Substitutions in a minibinder against Pectinatus AnfO

The starting design is a 94-residue minibinder directed at the Fe-only nitrogenase accessory protein AnfO from Pectinatus. It lays its N-terminal loop along a strand of the target and rests its first and third helices on the neighbouring helical surface. All structures and outcomes here are computed, and none comes from an assay.

Target sequence (possibly one domain of the protein): MKIAALINNCGRTISMNESGLLLLYERQKDEQWIKIQQQKYSLENIIDAEQIRKSLKEHIRILSDCHNLLVKDGRTIYRMLFENAGYHIWRFDGPAKMVFEKIAEYDYLYHKKSKEIKIKAMTNYQPLEKDTGYYYMDIRKIMSDKGIHSSAVLMPFLKSGNFKTLELDCNHMPRWFNDILGPLHLKIQDQYTDSGILKIFITKSPARQNK

Starting design: GISDKELSSERDLLSEDEKVMEDVLFEIAYDVIERLNKFLKENNITIKSKEDIERVVEMLRKEAEEEKDSEEKYRAENFAYYSERILPLLYPLN

Co-folded model of the target and the binder:
């Protein structure tokens, strides 16, 4: 079990937009944590997309198989990008080593729960092809399921674009649709059935570029 | 002991809608950042405050309002929308 931490010279956490040390610790059998790697950490005032990509790639390479990073505060684009690369960004203001055992406990429970949710989503909640390119899903069951958000099931399918039409039966309009349909070049039509079910039809926007 | 309030996962503090938004932002972030950097450079803008971010977003909205072509207007509106969400992450100002 490995944990990375951003710290100052006194071993206290620092924010992801501060300068200090990036340390990698490995857990021993007796719950002692030994430092196995150390390097300088500094923000270079990087706002260029290619420089951000290069910096992220370098930090991921250095952290190797460690997926836990402890910081004081991570309100930066770096945090978002790290999390999308599969890292957990933990926030704690204090001596970094003080929380390593708690992080190890949470990481074990998180991986177990995440695996269970993924298996359940893949086995129980998938769009069904009713005709060539025509898919149907009843998401009302997902909307009632405390363990699965509809985006976890639908986002991969919508991003694939491997459909002409997706018909959904819903309890209500998913709020997150407003944030994704534009970027994915999708459009929506909705109507209520006589029984009060909200039917949503998702299709591709006519994305003809000027030629 | 360390309480759950003192140690938190950044992502666990997000609502489900916020998690979906970040997943969308990740897919487009580099393209939006490149376009923002070009816009800031072409307009000689330096962001030093939260008010500067708000001003840039308003400039982008105004450009979208002035766009006559419906497809280009839609793209400009989307750019303004995602820039409003990315700029605070790119410039983490207090």
């Amino acid at each position: 079990m490995k944990i990375a931490a951003l710290i100052n010279n006194c071993g206290r956490t620092i924010s992801m937009n501060e300068s200090g040390l990036l340390l990698l610790y490995e857990r021993q059998k007796d719950e002692q944590w030994i430092k196995i790697q150390q390097q300088k950490y500094s923000l270079e005032n990087i706002i260029d997309a290619e420089q951000i990509r290069k910096s992220l790639k370098e930090h991921i390479r250095i952290l190797s198989d460690c997926h836990n990073l402890l910081v004081k505060d991570g309100r930066t684009i770096y945090r978002m990008l790290f999390e999308n690369a599969g890292y957990h960004i933990w926030r704690f203001d204090g001596p970094a080593k003080m929380v390593f055992e708690k992080i190890a406990e949470y990481d074990y429970l998180y991986h177990k729960k995440s695996k269970e949710i993924k298996i359940k989503a893949m086995t129980n909640y998938q769009p069904l092809e009713k005709d060539t390119g025509y898919y149907y899903m009843d998401i009302r069951k997902i909307m009632s399921d405390k363990g699965i958000h509809s985006s976890a099931v639908l986002m991969p399918f919508l991003k694939s674009g491997n459909f002409k039409t997706l018909e959904l039966d819903c309890n209500h309009m998913p709020r997150w649709f407003n944030d994704i349909l534009g970027p994915l070049h999708l459009k929506i039509q909705d109507q209520y059935t006589d029984s009060g079910i909200l039917k949503i039809f998702i299709t591709k926007s006519p994305a003809r570029q000027n030629k | 002991g360390i309480s759950d309030k003192e140690l938190s996962s950044e992502r666990d503090l997000l609502s489900e809608d916020e998690k979906v938004m970040e997943d969308v932002l990740f897919e487009i972030a580099y393209d939006v950042i490149e376009r923002l950097n070009k816009f800031l450079k072409e307009n000689n803008i330096t962001i030093k405050s939260k008010e500067d971010i708000e001003r840039v977003v308003e400039m982008l909205r105004k450009e979208a309002e002035e766009e006559k072509d419906s497809e280009e207007k839609y793209r400009a509106e989307n750019f303004a929308y995602y820039s409003e969400r990315i700029l605070p992450l790119l410039y983490p100002l207090n």

In the binder's loop, Ser8 and Glu10 form backbone hydrogen bonds with target Arg91 and Ile89. Binder helix 1 runs past target Arg79, Met80 and Leu81 toward Ile47, and also reaches the region from target His149 to Pro183. Helix 3 meets target Ile77 and Asp179. Each trial alters the parent, meaning the best design so far, and is compared with it.

Trial 1. Against the parent, Asn37Asp likely loses on binding, by a wide margin. Binder Asn37, in helix 1, hydrogen bonds to the backbone of target Ile47, whereas the variant has no reliable placement. Aspartate lacks the amide's hydrogen bond donor and brings negative charge near target Asp48, either of which may be costly. The parent is kept.

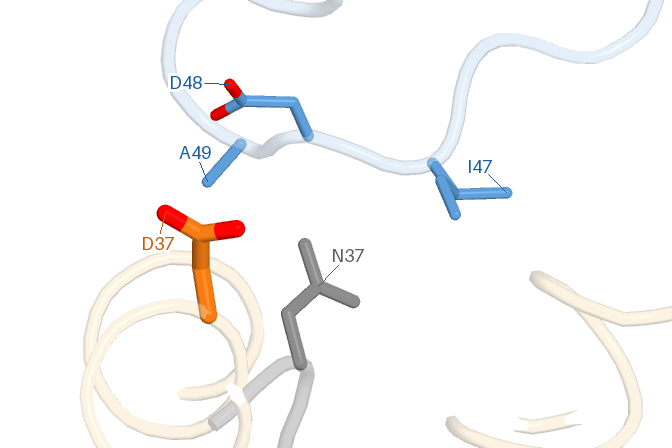
Asn37Asp near target Ile47, Asp48 and Ala49, with the old side chain gray, the new one orange and target residues blue. These views use one predicted model apiece and draw its polar contacts as dashes; the text goes by what most predictions agree on, which may be fewer bonds.

Trial 2. For Asn37Lys/Arg75Lys, predicted binding moves sharply downward. The pair removes the amide that bonds to target Ile47 and alters binder Arg75, a helix 3 residue with no persistent target contact. The variant's position is uncertain, and neither substitution can be blamed individually. Both are discarded.

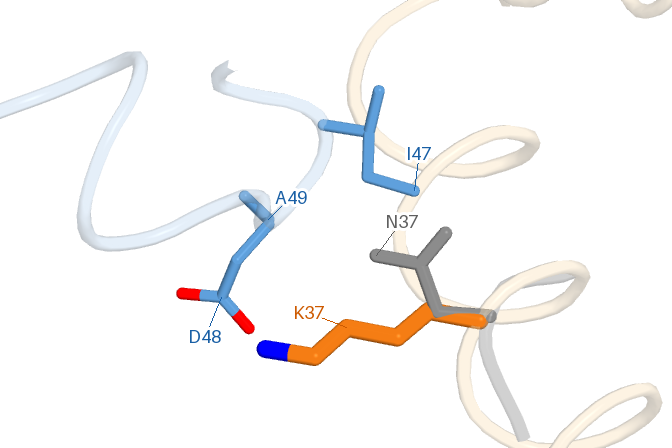
Asn37Lys, with the variant laid onto the parent's pose, near target Ile47, Asp48 and Ala49.

Trial 3. The Arg11Tyr/Glu22Leu variant is predicted to perform far worse than the parent, which stays. Binder Arg11 lies against target Glu83. Glu22, in helix 1, forms a salt bridge with target Arg79 and touches Met80, though it also sits near the like-charged Glu83. No dependable complex emerges, perhaps because two charged residues are removed from a charged patch.

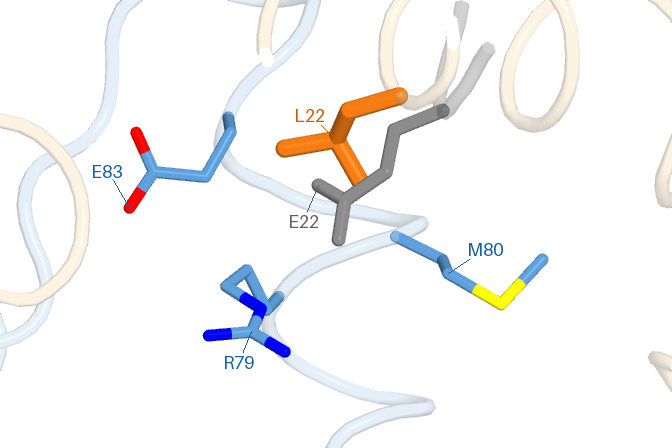
Glu22Leu beside target Arg79, Met80 and Glu83.

Trial 4. Introducing Glu34Met/Tyr82Glu gives a large decline in predicted binding, and the pair is dropped. Binder Glu34 only grazes target Ala49, while Tyr82, in helix 3, hydrogen bonds to the backbone of target Asp179 and contacts Pro183. The variant cannot be placed with confidence. Trading that ring for a carboxylate near an aspartate is a plausible cause, though it is not tested alone.

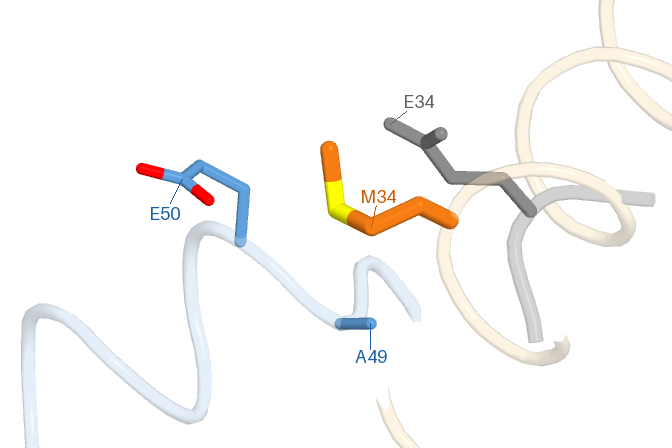
Glu34Met near target Ala49 and Glu50.

Trial 5. The prediction places Glu71Tyr below the parent, which is retained. Binder Glu71, in helix 3, makes only glancing contact with target Arg208 and Gln209, yet the tyrosine variant has no well-defined docking position. Such marginal contacts do not explain the loss.

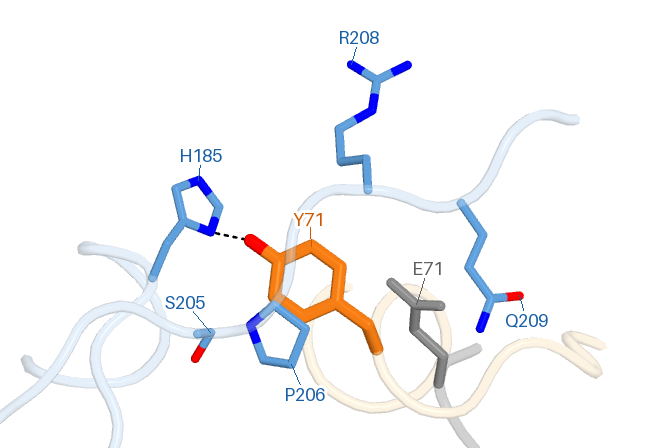
Glu71Tyr near target His185, Pro206, Arg208 and Gln209.

Trial 6. Against the parent, Ser9Leu/Asn37Lys likely wins on binding, and it becomes the new parent. Binder Ser9 touches only target Trp90, whereas leucine reaches His88, Trp90 and Tyr110, an aromatic patch suited to a hydrophobic side chain. Lys37 exchanges the hydrogen bond to target Ile47 for a salt bridge with Asp48. Binder Glu10 gains a hydrogen bond to the backbone of target Gly74, while Glu34 comes near the like-charged Asp48. Lys37 also appears in trial 2, so its effect may depend on the accompanying substitution, and the credit cannot be divided.

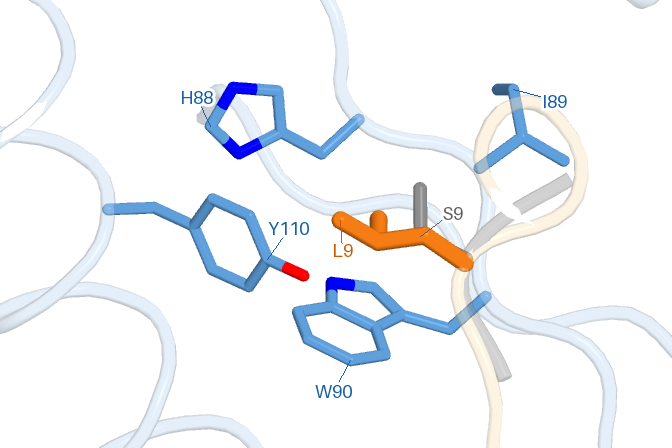
Ser9Leu beside target His88, Ile89, Trp90 and Tyr110.

Trial 7. With Glu10Tyr, predicted binding turns steeply downward, so the parent stands. Although close to target Asp73, binder Glu10 is well anchored: it bonds to the Gly74 and Ile89 backbones, touches Arg79 and forms a salt bridge with Arg91. The variant has no trustworthy pose. A bulky, neutral ring probably cannot replace a carboxylate between two arginines.

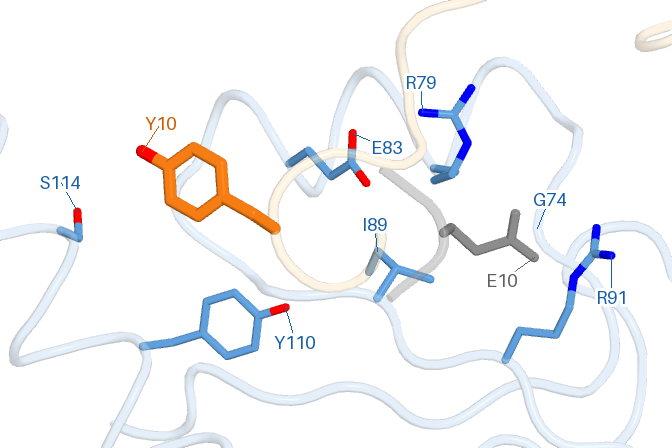
Glu10Tyr, with the variant laid onto the parent's pose, near target Gly74, Arg79, Ile89 and Arg91.

Trial 8. The Glu10Tyr/Val20Tyr variant is expected to perform far worse than the parent and is set aside. It again removes the salt bridge to target Arg91, and it enlarges binder Val20, which rests on target Trp176. The pose is again unresolved. Glu10Tyr alone produces a large loss, so this trial says little about position 20.

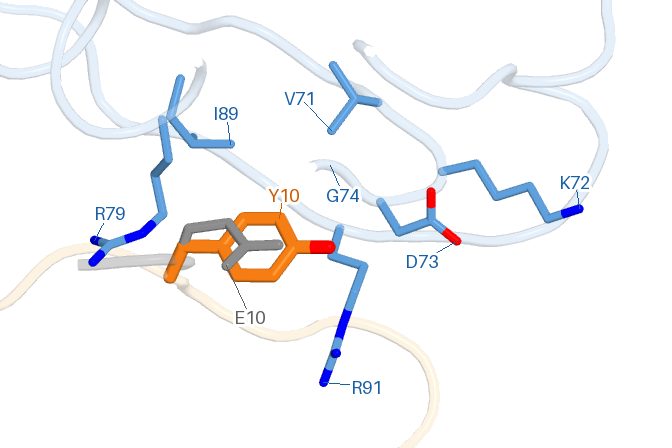
Glu10Tyr among target Asp73, Gly74, Arg79, Ile89 and Arg91.

Trial 9. Introducing Glu6Arg brings a large drop in modelled binding, and the parent remains. Binder Glu6, in the loop, lies against target Phe92, and the arginine variant finds no reliable placement. Charge reversal may disturb the loop, but that contact does not account for so large an effect.

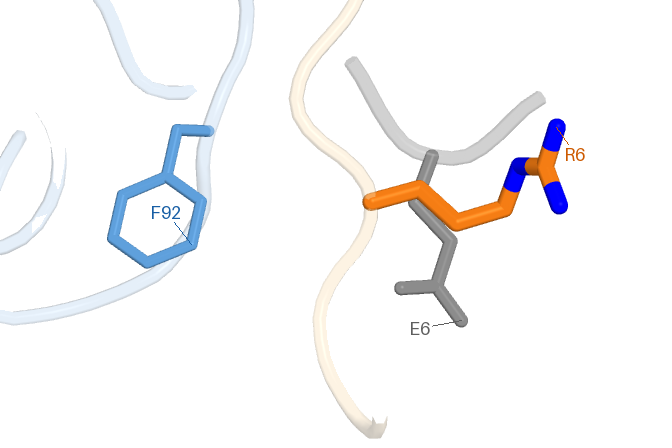
Glu6Arg beside target Phe92.

Trial 10. The prediction places Asn78Asp above the parent, and it is carried forward. Binder Asn78, in helix 3, just brushes target Gly182, and the aspartate has no lasting target contact. The contacts leave the gain unexplained.

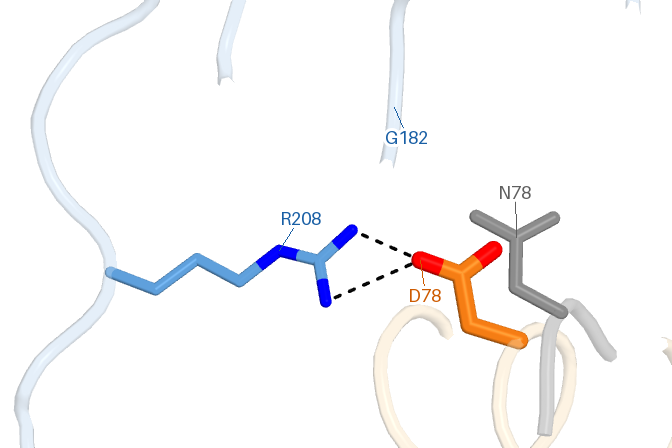
Asn78Asp near target Gly182 and Arg208.

Trial 11. Against the parent, Tyr30Phe likely loses on binding, so tyrosine stays. Both rings, projecting from helix 1, contact target Ala49, Ile52, Arg53 and Leu81. Binder Ile33 loses contact with target Ile77, while Arg11 gains contact with Glu83. The hydroxyl may suit the polar edge of this site or help seat the helix, although no hydrogen bond from it is seen.

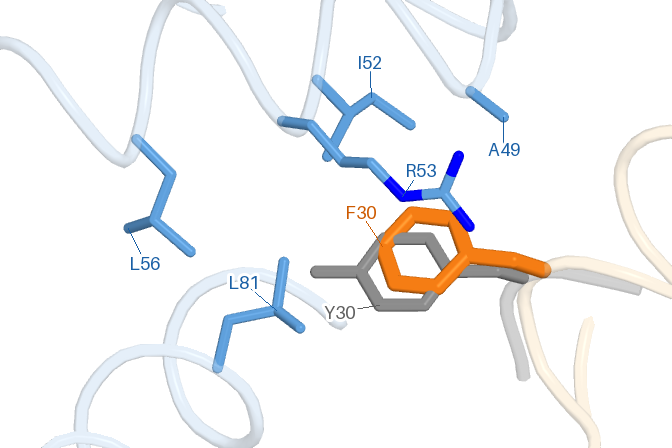
Tyr30Phe among target Ala49, Ile52, Arg53, Leu56 and Leu81.

Trial 12. For Val20Tyr alone, the predicted direction of binding is downward, and valine is kept. Binder Val20 touches target Ser151 and Trp176, whereas tyrosine retains only Trp176. Binder Met21 also loses target Asp179, and Arg11 loses a backbone hydrogen bond to Glu83. The larger ring may nudge this end of helix 1 away from the target.

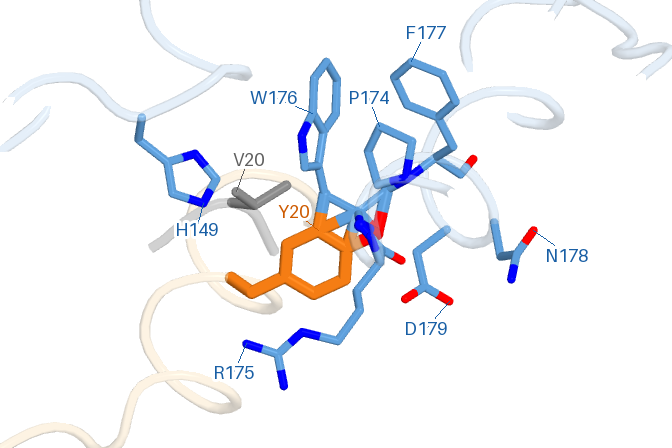
Val20Tyr near target His149, Arg175, Trp176 and Asp179.

Trial 13. The Glu10Gly/Glu27Gln variant is predicted to perform much worse than the parent and is not retained. It removes two salt bridges, from binder Glu10 to target Arg91 and from Glu27 to target Lys159, and its placement is uncertain. Glycine may also loosen the loop's pairing with the target strand. The result fits a need for glutamate at position 10 without isolating it.

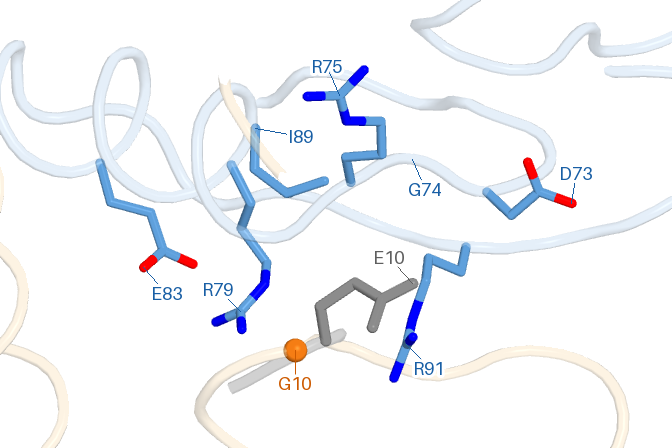
Glu10Gly among target Gly74, Arg79, Ile89 and Arg91.

Trial 14. Introducing Glu16Gln/Ile33Leu causes a large decline in predicted binding, leaving the parent in place. Binder Gln16 keeps the contact with target His149 and adds a hydrogen bond to Ser151. However, Ile33 touches target Ile47, Ala49 and Ile77, whereas leucine keeps only Ala49. Binder Asp17 loses its salt bridge with target Arg175, and Glu34 and Arg11 lose hydrogen bonds to Ala49 and Glu83. Isoleucine's branching may fit this hydrophobic site better, but the two effects are not separated.

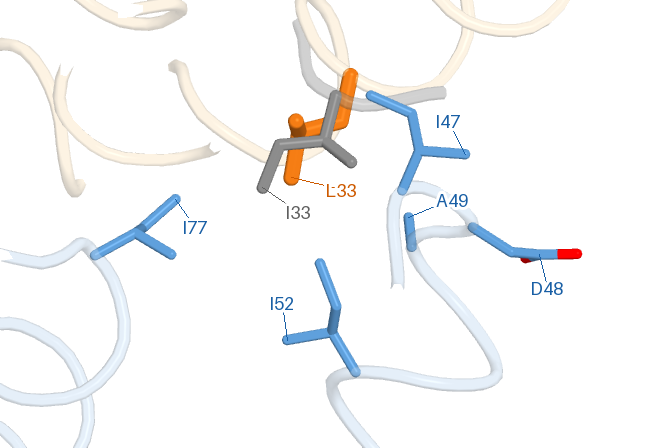
Ile33Leu among target Ile47, Ala49, Ile52 and Ile77.

Trial 15. The prediction places Ser8Val/Phe26Ala above the parent, which it replaces. Binder Val8 keeps the backbone hydrogen bond with target Arg91 and now also packs against that residue. Valine favors extended backbones, which may help here. In helix 1, Phe26 contacts target Leu81 and Asn84, while alanine contacts Met80 and Asn84. Binder Leu89 also gains target Met80, hinting at closer seating, although Arg11 loses its bond to Glu83 and Leu13 its contact with Arg91. The gain belongs to the pair.

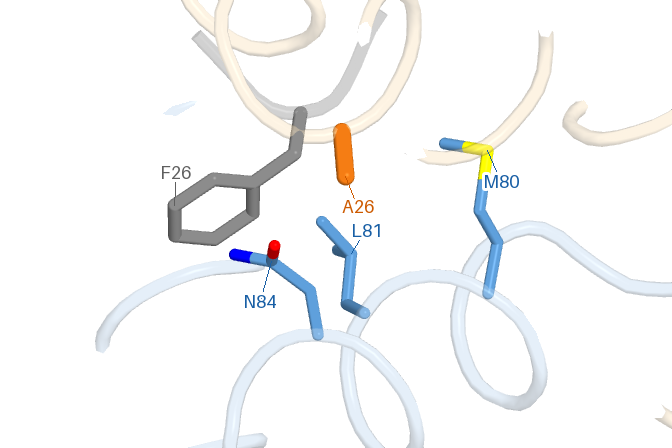
Phe26Ala beside target Met80, Leu81 and Asn84.

Trial 16. Against the parent, Ile86Leu likely wins on binding, and it is adopted. Binder Ile86, in helix 3, scarcely reaches target Ile77, whereas leucine packs against it. Branching farther from the backbone probably extends its reach to this hydrophobic partner. Binder Arg11 and Leu13 also recover their contacts with target Glu83 and Arg91.

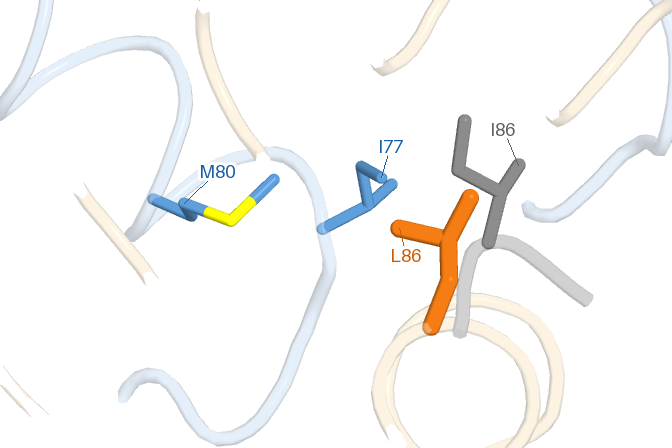
Ile86Leu beside target Ile77 and Met80.

Trial 17. With Leu9Trp/Lys37Trp, predicted binding moves downward, and the parent is kept. Like leucine, binder Trp9 contacts target His88 and Trp90, and it adds Tyr110 and a hydrogen bond to Glu83. Trp37 still touches target Ile47 but cannot form the salt bridge with Asp48. Binder Leu7 loses target Phe92, and Glu10 loses its Gly74 bond and its packing against Ile89. Either a displaced loop or the missing charge could outweigh the new contacts.

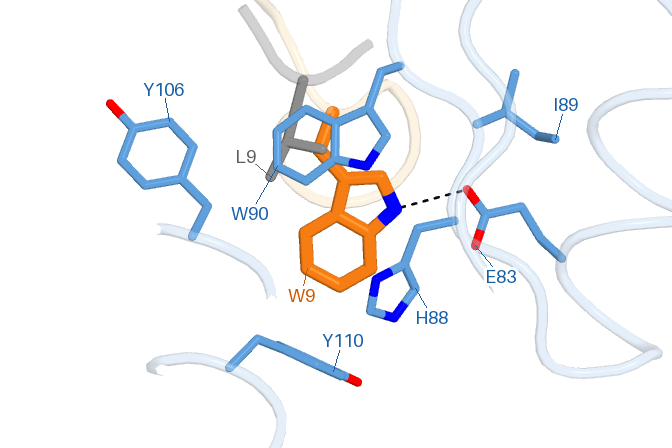
Leu9Trp near target Glu83, His88, Trp90 and Tyr110.

Trial 18. The Val8Ile variant is predicted to perform worse than the parent and is discarded. Both binder residues pair with the backbone of target Arg91 and rest against it. With isoleucine, however, binder Leu7 loses target Phe92, and Glu10 and Arg11 lose hydrogen bonds to Gly74 and Glu83. The extra carbon may shift the loop enough to disturb its neighbours.

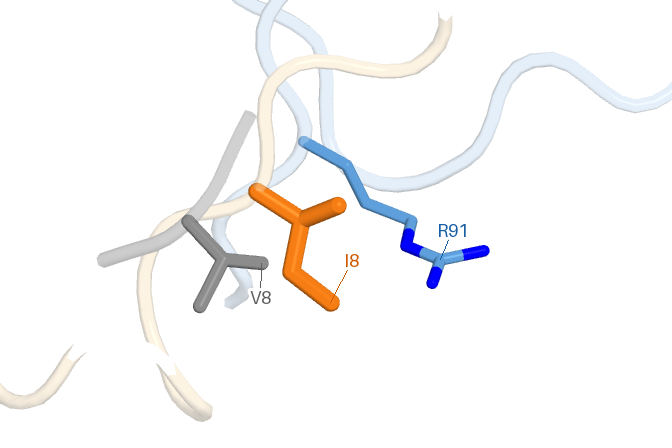
Val8Ile beside target Arg91.

The best design overall comes from trial 16 and carries Ser8Val/Ser9Leu/Phe26Ala/Asn37Lys/Asn78Asp/Ile86Leu. It is predicted to bind far better than the starting design, with a confidently modelled interface.

Final design: GISDKELVLERDLLSEDEKVMEDVLAEIAYDVIERLKKFLKENNITIKSKEDIERVVEMLRKEAEEEKDSEEKYRAEDFAYYSERLLPLLYPLN

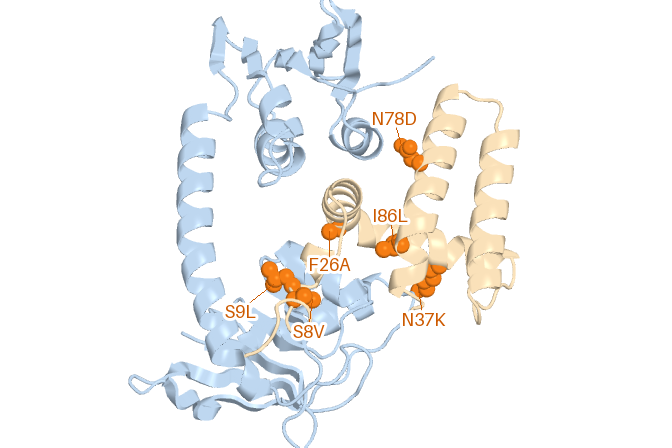
The whole final complex, with the target pale blue, the binder pale orange and side chains that differ from the start as orange spheres.

Along the target strand from His88 to Phe92, the predictions favor an extended binder loop that pairs through its backbone at positions 8 and 10. Binder Leu7 covers target Trp90, Phe92, Val99 and Ile103, valine is preferred to isoleucine at position 8, and leucine suits the aromatic patch beside position 9. Glutamate at position 10, facing target Arg79 and Arg91, is the clearest side-chain requirement.

On the helical surface, the predictions favor binder Tyr30 against target Ile52, Arg53 and Leu81, and aliphatic residues around target Ile47 and Ile77, notably Ile33, Leu86, Leu89 and Leu90. Binder Glu22 and Lys37 complement target Arg79 and Asp48, and alanine suffices at position 26, though these three are changed to or from those residues mostly in paired substitutions. Asp78 is favored for reasons the contacts do not reveal. Of the early contacts from target His149 to Pro183, only that between binder Tyr82 and target Asp179 remains.

The predictions disfavor replacing binder Glu10, putting aspartate at position 37 or arginine at position 6, removing the Tyr30 hydroxyl, and placing tyrosine at position 20 or 71. Extra bulk in the loop also calls for caution, since a new local contact can come with the loss of those around it.